# Computed Substitutions in a Minibinder for the Fas Death Domain

The target is the death domain of tumor necrosis factor receptor superfamily member 6 (Fas) from *Macaca mulatta*.

Target sequence: SKYITTIAGAMTLSQVKDFVRKNGVSEAKIDEIKNDNVQDTAEQKVQLLRNWYQLHGKKDACDTLIKGLKTADLCTLAEKIHAVI

Starting minibinder sequence: MSEEEEEEEKEKKVKKILRKHSKRIEDALEKLAKGEEDPDEFYELVHELARELAKAMGKSKIDAAGFIVGMEFGAEDIIEEIRKKREEKKKKKQ

Predicted complex (target, then binder):
């Protein structure tokens, strides 16, 4: 993922942990990533987000985007995105 | 002006802002499909819309961060899907 480092850089480690916990990443996996990347906060954030993305997949991320757009009545954009993917 | 009328006026201003951002992304999406847009520019436009959406929805700081991240990964997926489709078209023409 080209943008994963940029996404992680805009968040604190605490924010990343909260995000992945809310979205199905287990405490065991969080501890594993911490232990595998001791004292490397930047890499911990990247690996946490990567694990989240692996769990949810490409379709879930696109569906989240489209749902958000439709909720805000931005249906023309949602339709155009849907046609691409 | 009543409390209800003030809220309706605020909602109209917010919707106008969101539609402006949305139109910019629509235009960028068309250019991206033609190879005429920098994917980083498209990504940044989606990021900005995600911030405005989270604000408009009244999300907490933590919920806004998660919402924005989800939309940012969505933008990356769109960029990659468009890239794949362009590569498929090139191969069929060769």
């Amino acid at each position: 993922s080209k943008y994963i480092t940029t996404i992680a850089g805009a968040m604190t480690l605490s924010q990343v942990k909260d995000f992945v916990r809310k979205n199905g990443v287990s405490e065991a996996k969080i501890d594993e990533i911490k232990n595998d990347n001791v004292q490397d906060t930047a890499e911990q954030k990247v690996q946490l987000l990567r694990n989240w993305y692996q769990l949810h997949g490409k379709k879930d991320a696109c569906d989240t985007l489209i749902k958000g757009l439709k909720t805000a009545d931005l249906c023309t954009l949602a339709e155009k995105i849907h046609a691409v993917i | 002006m009543s409390e209800e009328e003030e809220e309706e006026e605020k909602e109209k201003k917010v919707k106008k802002i969101l539609r402006k951002h949305s139109k910019r992304i629509e235009d960028a999406l068309e250019k991206l499909a033609k190879g005429e847009e920098d994917p980083d520019e498209f990504y940044e436009l989606v990021h900005e819309l995600a911030r405005e959406l989270a604000k408009a929805m009244g999300k907490s700081k933590i919920d806004a961060a998660g919402f924005i991240v989800g939309m940012e990964f969505g933008a990356e997926d769109i960029i990659e899907e468009i890239r794949k489709k362009r590569e498929e078209k090139k191969k069929k023409k060769q």

Every structure and every outcome below is a structure prediction model's opinion of the interface; none was measured in a laboratory.

## 1. Glycine 66 to methionine

The first mutant carried a single substitution in binder helix 3, glycine 66 to methionine, and is expected to be a much weaker binder than the starting design. Gly66 had made only slight contact with target Phe19. With Met66, the model no longer gave a trustworthy placement of the binder, so no replacement contacts can be read. A likely reason is size: the long methionine side chain may not have fitted where glycine had none. The starting design remained the best design so far.

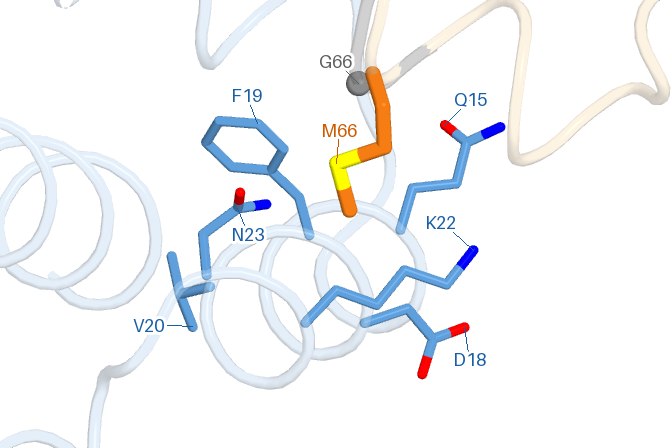
Glycine 66 to methionine, laid onto the earlier design's pose, with the old side chain in gray, the new one in orange and target residues Gln15, Asp18, Phe19, Val20, Lys22 and Asn23 in blue. Throughout, dashed lines are the polar contacts of just the one model drawn; the text follows the consensus of the predictions, so the two can differ.

## 2. Valine 69 to tryptophan

The substitution of valine 69 to tryptophan, also in helix 3, gave a far poorer predicted binder. Val69 had rested against target Met11, Phe19 and Leu49, a nonpolar group of neighbors. Tryptophan is nonpolar over most of its surface too, but it is much larger, and the model found no dependable pose for the mutant. The extra bulk probably could not be accommodated at this spot. The starting design was kept.

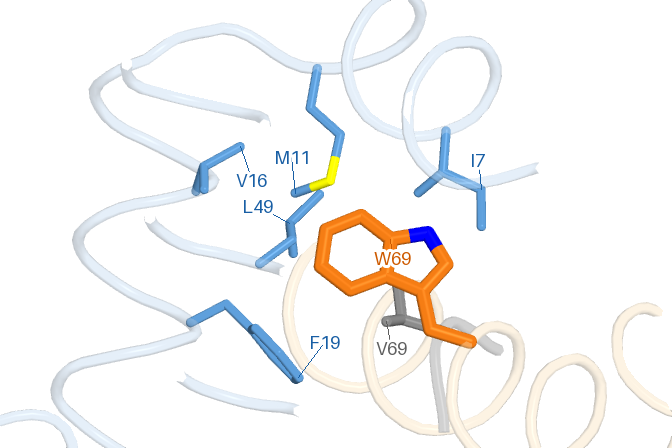
Valine 69 to tryptophan, with target residues Ile7, Met11, Val16, Phe19 and Leu49.

## 3. Phenylalanine 73 to lysine

Predicted affinity decreased sharply when phenylalanine 73 was changed to lysine. In helix 3 of the starting design, Phe73 sat among target Ile4, Ile7, Leu49, Trp52 and Tyr53, where its aromatic ring met mostly nonpolar and aromatic side chains. With Lys73 the complex was no longer placed with confidence. The inference is that a charged side chain is a poor substitute for an aromatic one in such surroundings. The starting design was still the best design so far.

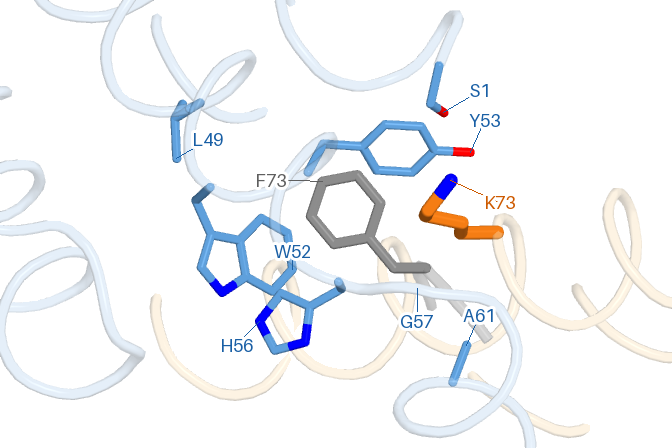
Phenylalanine 73 to lysine, with target residues Ser1, Leu49, Trp52, Tyr53, His56, Gly57 and Ala61.

## 4. Methionine 57 to lysine

With methionine 57 changed to lysine in helix 2, the mutant is expected to be a stronger binder than the starting design. Met57 had made no steady contact with the target, whereas Lys57 lay against target Thr64. The binder's pose also shifted. Binder Leu18 gained contacts with target Gly68 and Leu69, and binder Lys15 gained one with Thr71. In exchange, binder Glu26 lost its contacts with Thr76 and Lys80, and binder Asp40 lost its salt bridge with Lys2. Because so much moved at once, the contacts do not show how much of the gain came from Lys57 itself. This mutant became the best design so far, and Lys57 was carried forward.

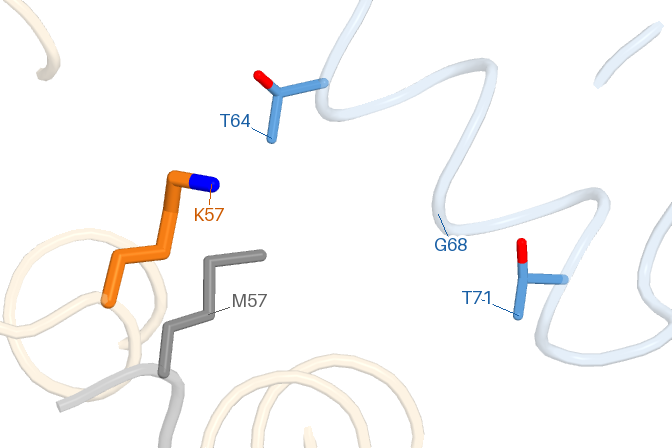
Methionine 57 to lysine, with target residues Thr64, Gly68 and Thr71.

## 5. Tyrosine 43 to phenylalanine

Tyrosine 43 to phenylalanine, in helix 2, left predicted affinity about where it was. The two side chains differ only by a hydroxyl group, and both touched target Ser1 and Tyr3. Several helix 1 contacts were rearranged: binder Arg19 reached target Thr71 and Glu26 reached Leu74, while Ser22 lost Leu74. The hydroxyl of Tyr43 therefore appears to be dispensable. The Lys57 design, with Tyr43, was retained.

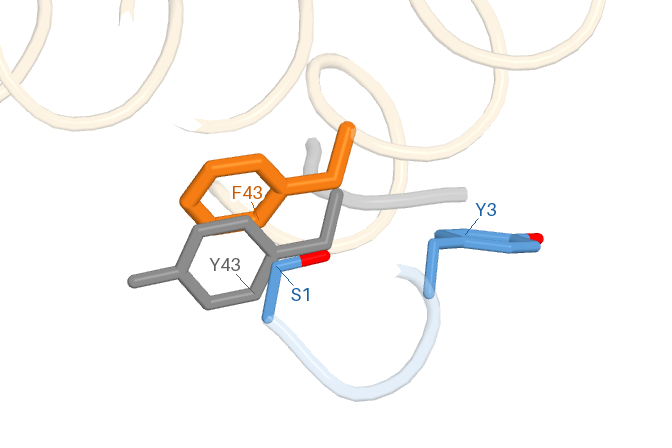
Tyrosine 43 to phenylalanine, with target residues Ser1 and Tyr3.

## 6. Glycine 66 to serine

Glycine 66 was substituted again, this time to serine, and the mutant is a far poorer predicted binder than the best design so far. Gly66 was making light contact with target Phe19 and Trp52. Serine is among the smallest side chains, yet once more the model could not place the complex reliably. Together with the methionine result, this suggests that the position has little room for any side chain, although no contact proves it. Gly66 stayed.

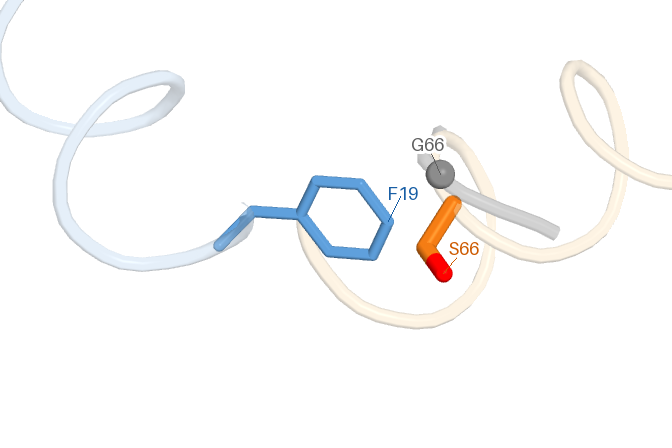
Glycine 66 to serine, with target residue Phe19.

## 7. Isoleucine 25 to alanine

The mutant with isoleucine 25 changed to alanine, in helix 1, is expected to be a weaker binder. Both the old and the new side chain touched target Leu77, so the contact survived in name. Alanine, however, offers much less nonpolar surface, which probably made that contact poorer. Elsewhere, binder Ile78 lost its contact with target Val84. Ile25 was kept in the best design so far.

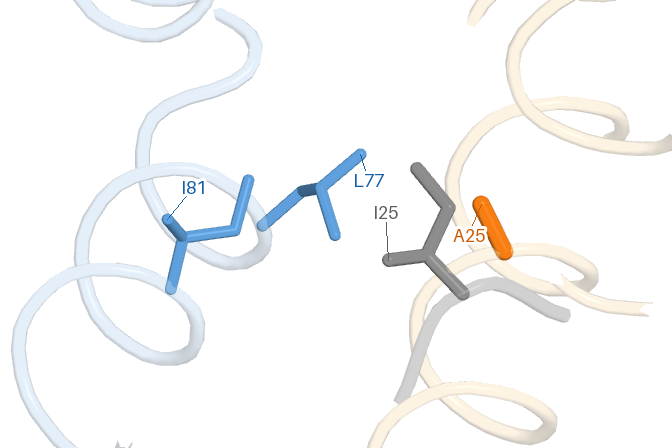
Isoleucine 25 to alanine, with target residues Leu77 and Ile81.

## 8. Glutamate 72 to glutamine

Replacing glutamate 72 with glutamine in helix 3 produced no real change in predicted affinity. Glu72 hydrogen-bonded to target Ser1 and lay against Tyr3 and Ile4, and Gln72 did all of this as well. Glutamine is nearly the same size and still polar, but it has no charge, so the negative charge seems unnecessary here. The best design so far kept Glu72.

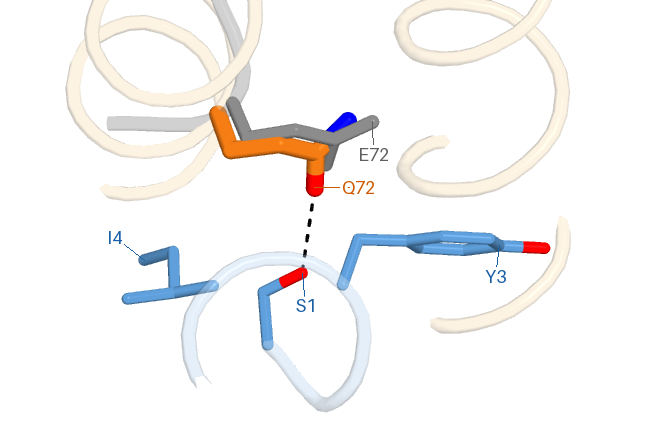
Glutamate 72 to glutamine, with target residues Ser1, Tyr3 and Ile4.

## 9. Glutamate 72 to valine

At the same position, glutamate 72 to valine is expected to reduce affinity severely. Val72 touched target Ile7 but lost the hydrogen bond to Ser1 and the contacts with Tyr3 and Ile4. Neighboring binder residues also let go: Tyr43 lost Ser1, and His47 lost Tyr3. Since glutamine had been tolerated, the likely fault is valine's inability to form a side-chain hydrogen bond. The mutant was not carried forward.

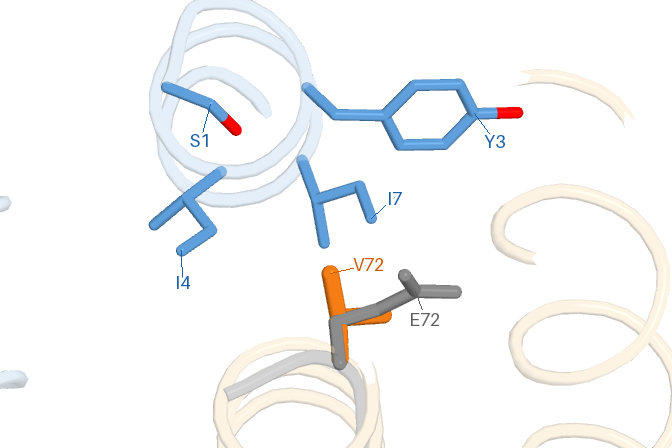
Glutamate 72 to valine, with target residues Ser1, Tyr3, Ile4 and Ile7.

## 10. Glutamate 81 to arginine

The substitution of glutamate 81 to arginine, in helix 3, reversed a charge, yet the mutant is expected to bind about as well as the best design so far. Glu81 had touched target Val84; Arg81 touched Ile85 instead, and the pose shifted. Binder Leu18 lost Gly68 and Leu69, while binder Glu26 gained Lys80 and binder Leu29 gained Val84. These gains and losses may have roughly balanced. Glu81 was retained.

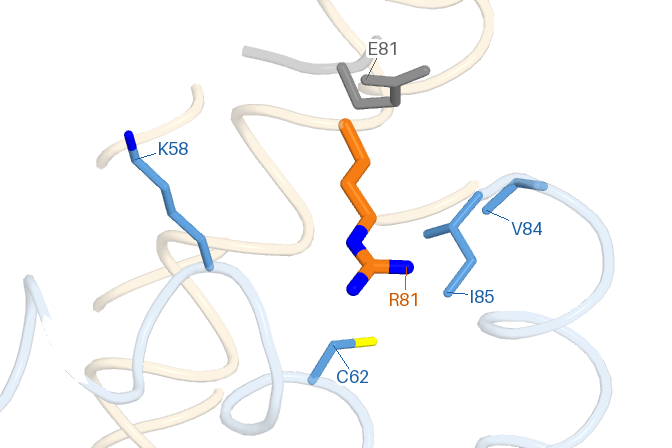
Glutamate 81 to arginine, with target residues Lys58, Cys62, Val84 and Ile85.

## 11. Glutamate 76 to asparagine

Glutamate 76 to asparagine, one more helix 3 substitution, made a far poorer predicted binder. Glu76 had formed a hydrogen bond to the backbone of target Ser1, a salt bridge with Arg50 and a contact with Ile4. Asn76 held no steady contact with the target at all. Asparagine is both shorter and uncharged, so it could not replace the salt bridge and probably fell short of the other partners. Glu76 remained in place.

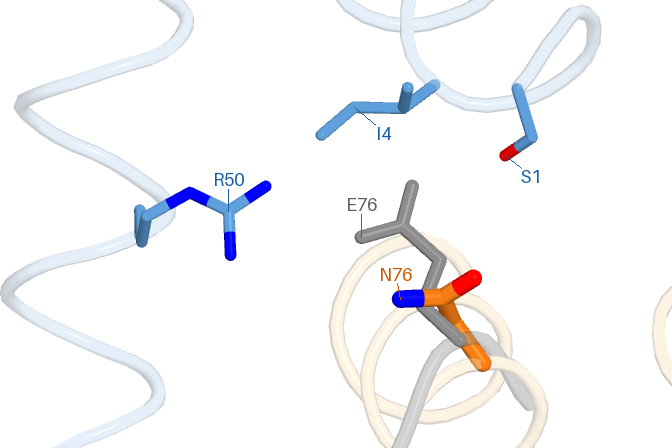
Glutamate 76 to asparagine, with target residues Ser1, Ile4 and Arg50.

## 12. Arginine 19 to tyrosine

Predicted affinity was essentially unchanged when arginine 19, in helix 1, became tyrosine. Arg19 had rested on target Ala72, while Tyr19 rested on Leu74. One modest contact was exchanged for another, which may be why the balance held. The best design so far kept Arg19.

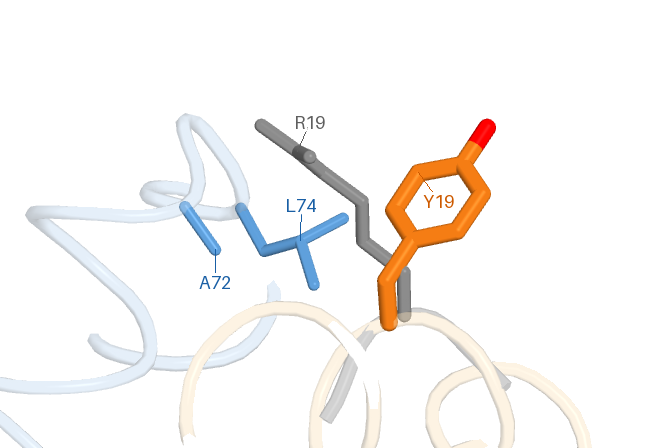
Arginine 19 to tyrosine, with target residues Ala72 and Leu74.

## 13. Leucine 18 to phenylalanine

Leucine 18 to phenylalanine, in helix 1, is expected to enhance affinity. Leu18 had touched target Gly68 and Leu69; Phe18 kept both and added Leu65. Its larger nonpolar surface probably suits this patch. Other contacts changed as well. Binder Arg19 gained a salt bridge with target Asp73 and binder Met71 gained Thr64, while binder Ile62 lost Phe19 and binder Ile78 lost Val84. The mutant became the best design so far, now carrying Phe18 along with Lys57.

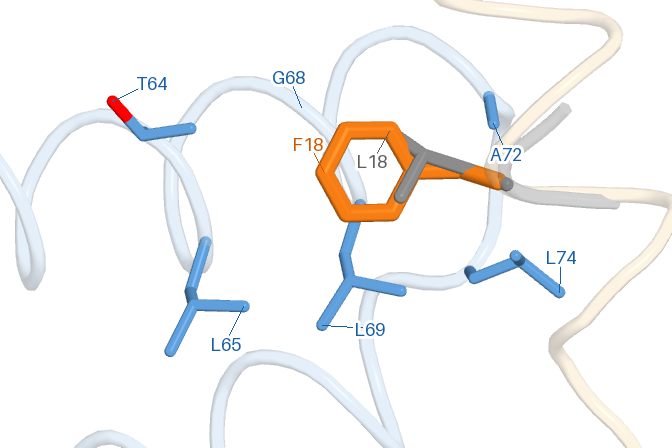
Leucine 18 to phenylalanine, with target residues Thr64, Leu65, Gly68, Leu69, Ala72 and Leu74.

## 14. Aspartate 63 to tyrosine

The mutant with aspartate 63 changed to tyrosine, in helix 3, is expected to be a much weaker binder. Asp63 had formed a salt bridge with target Lys22. Tyrosine carries no negative charge to pair with that lysine, and the model lost confidence in the whole arrangement. The lost charge pairing is a plausible cause, though tyrosine's greater bulk cannot be excluded. Asp63 was kept.

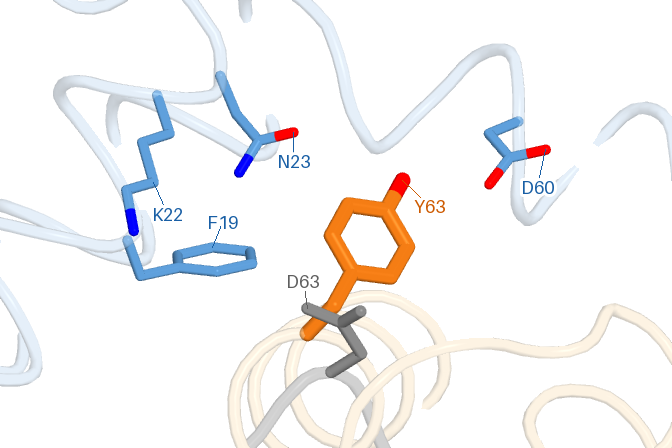
Aspartate 63 to tyrosine, with target residues Phe19, Lys22, Asn23 and Asp60.

## 15. Glycine 74 to leucine

Glycine 74 to leucine, in helix 3, gave a better predicted binder. The backbone of residue 74 hydrogen-bonded to target Tyr53 both before and after the change. What Leu74 added was a side chain that touched Tyr53, Ala61, Cys62 and Ile85. Binder Glu76 also gained a contact with Ser1, whereas binder Met71 lost Thr64 and Leu65. The new nonpolar contacts probably account for much of the improvement. Leu74 joined Lys57 and Phe18 in the best design so far.

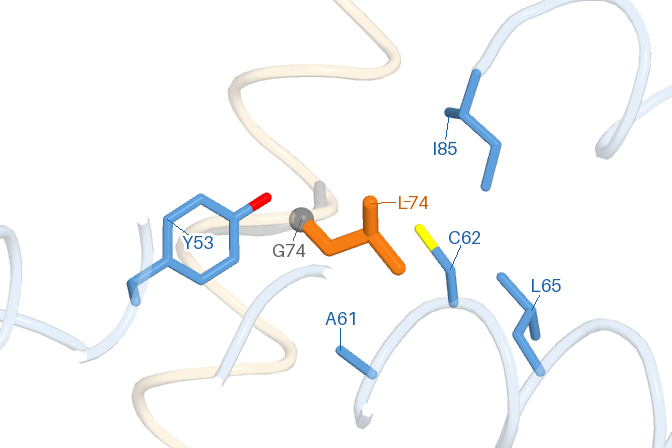
Glycine 74 to leucine, with target residues Tyr53, Ala61, Cys62, Leu65 and Ile85.

## 16. Glutamate 72 to glycine

With glutamate 72 changed to glycine, predicted affinity decreased greatly. The hydrogen bond to target Ser1 and the contact with Ile4 vanished, and only faint contact with Tyr3 and Ile7 was left. Binder Tyr43, Glu44 and His47 also lost contacts with Ser1 or Tyr3. Like valine, glycine has no side chain able to hydrogen-bond, which fits the earlier result. Glu72 was retained.

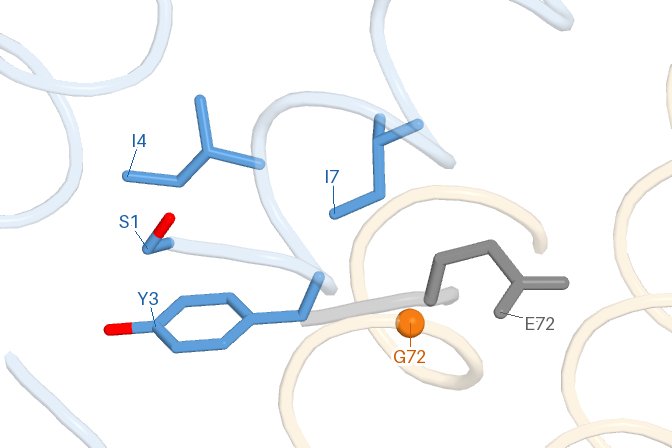
Glutamate 72 to glycine, with target residues Ser1, Tyr3, Ile4 and Ile7.

## 17. Glutamate 72 to glutamine, repeated

Glutamate 72 to glutamine was modelled again, now alongside Phe18 and Leu74, and the mutant is again expected to match the best design so far. Gln72 preserved the hydrogen bond to target Ser1 and the contacts with Tyr3 and Ile4. The agreement between the two backgrounds supports the view that polarity matters here more than charge. Glu72 stayed.

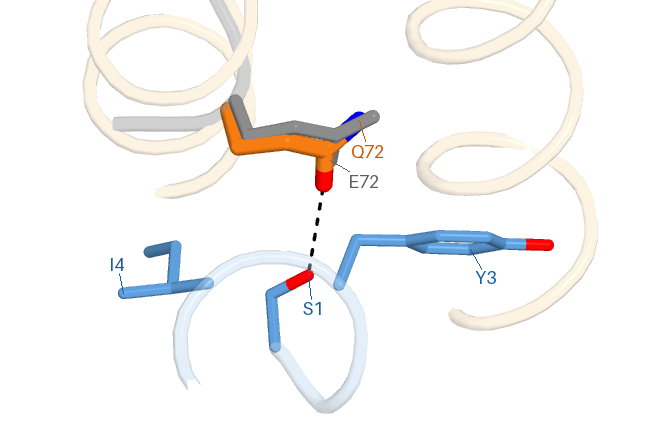
Glutamate 72 to glutamine in the later design, with target residues Ser1, Tyr3 and Ile4.

## 18. Lysine 91 to alanine

Lysine 91 to alanine, near the end of helix 3, had no appreciable effect on predicted affinity. Neither side chain made steady contact with the target, so there was little at the interface for the substitution to disturb. Lys91 was kept.

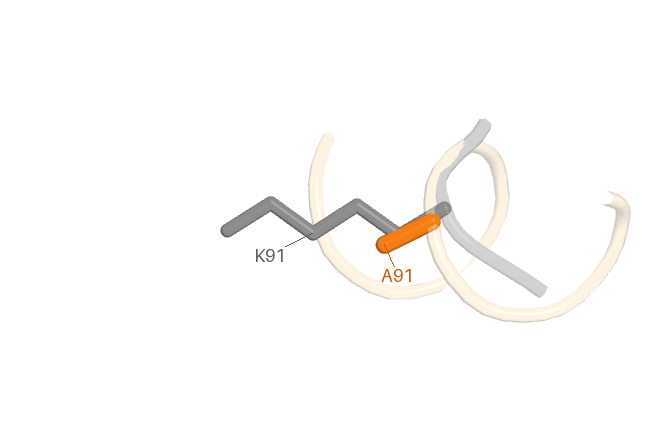
Lysine 91 to alanine, with no target residue close enough to be drawn.

## 19. Arginine 19 to lysine

The mutant with arginine 19 changed to lysine is predicted to bind about as well as the best design so far. Arg19 had touched target Ala72, hydrogen-bonded to its backbone and formed a salt bridge with Asp73. Lys19 kept only the contact with Ala72. The polar links therefore seem to have contributed little to the prediction, in keeping with the earlier tolerance of tyrosine. Arg19 remained.

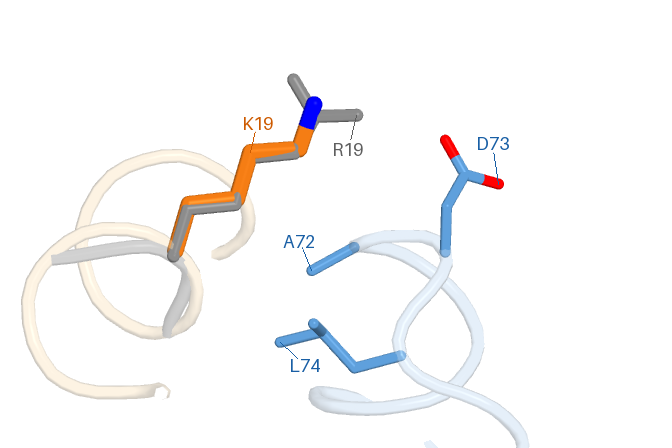
Arginine 19 to lysine, with target residues Ala72, Asp73 and Leu74.

## The final design

The best design overall combined methionine 57 to lysine, leucine 18 to phenylalanine and glycine 74 to leucine. It is expected to be a much stronger binder than the starting design, and its interface was modelled with confidence.

Final minibinder sequence: MSEEEEEEEKEKKVKKIFRKHSKRIEDALEKLAKGEEDPDEFYELVHELARELAKAKGKSKIDAAGFIVGMEFLAEDIIEEIRKKREEKKKKKQ

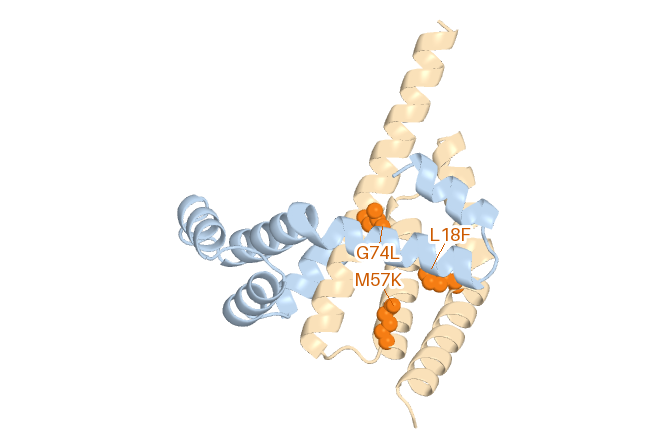
The whole final complex, with the target in pale blue, the binder in pale orange and the side chains that differ from the start as orange spheres.

## What this target wants from a binder

The predictions favor a binder whose third helix carries most of the interface. Position 73 should stay aromatic and nonpolar against target Ile4, Leu49 and Tyr53; lysine was strongly disfavored. Position 69 suits a modest nonpolar side chain such as valine, not tryptophan. Position 66 should remain glycine, since both a large and a small side chain failed there. Leucine at 74 is favored for its contacts with Tyr53, Ala61, Cys62 and Ile85.

The polar positions are just as particular. Position 72 needs a side chain that can hydrogen-bond to Ser1: glutamate and glutamine served equally, while valine and glycine did not. Glutamate at 76, facing Ser1 and Arg50, and aspartate at 63, facing Lys22, are best kept, though each was tested with only one replacement.

On helix 1, the predictions favor phenylalanine at 18 against Leu65, Gly68 and Leu69, and a larger nonpolar side chain than alanine at 25 against Leu77. Lysine at 57 in helix 2 is favored too, but the accompanying shift in pose leaves its own share uncertain. Positions 19, 43, 81 and 91 tolerated the changes tried, which makes them reasonable places to vary for other purposes. The substitutions to avoid are those that put charge or excess bulk into the nonpolar contacts of helix 3, or that remove its polar links to Ser1, Lys22 and Arg50.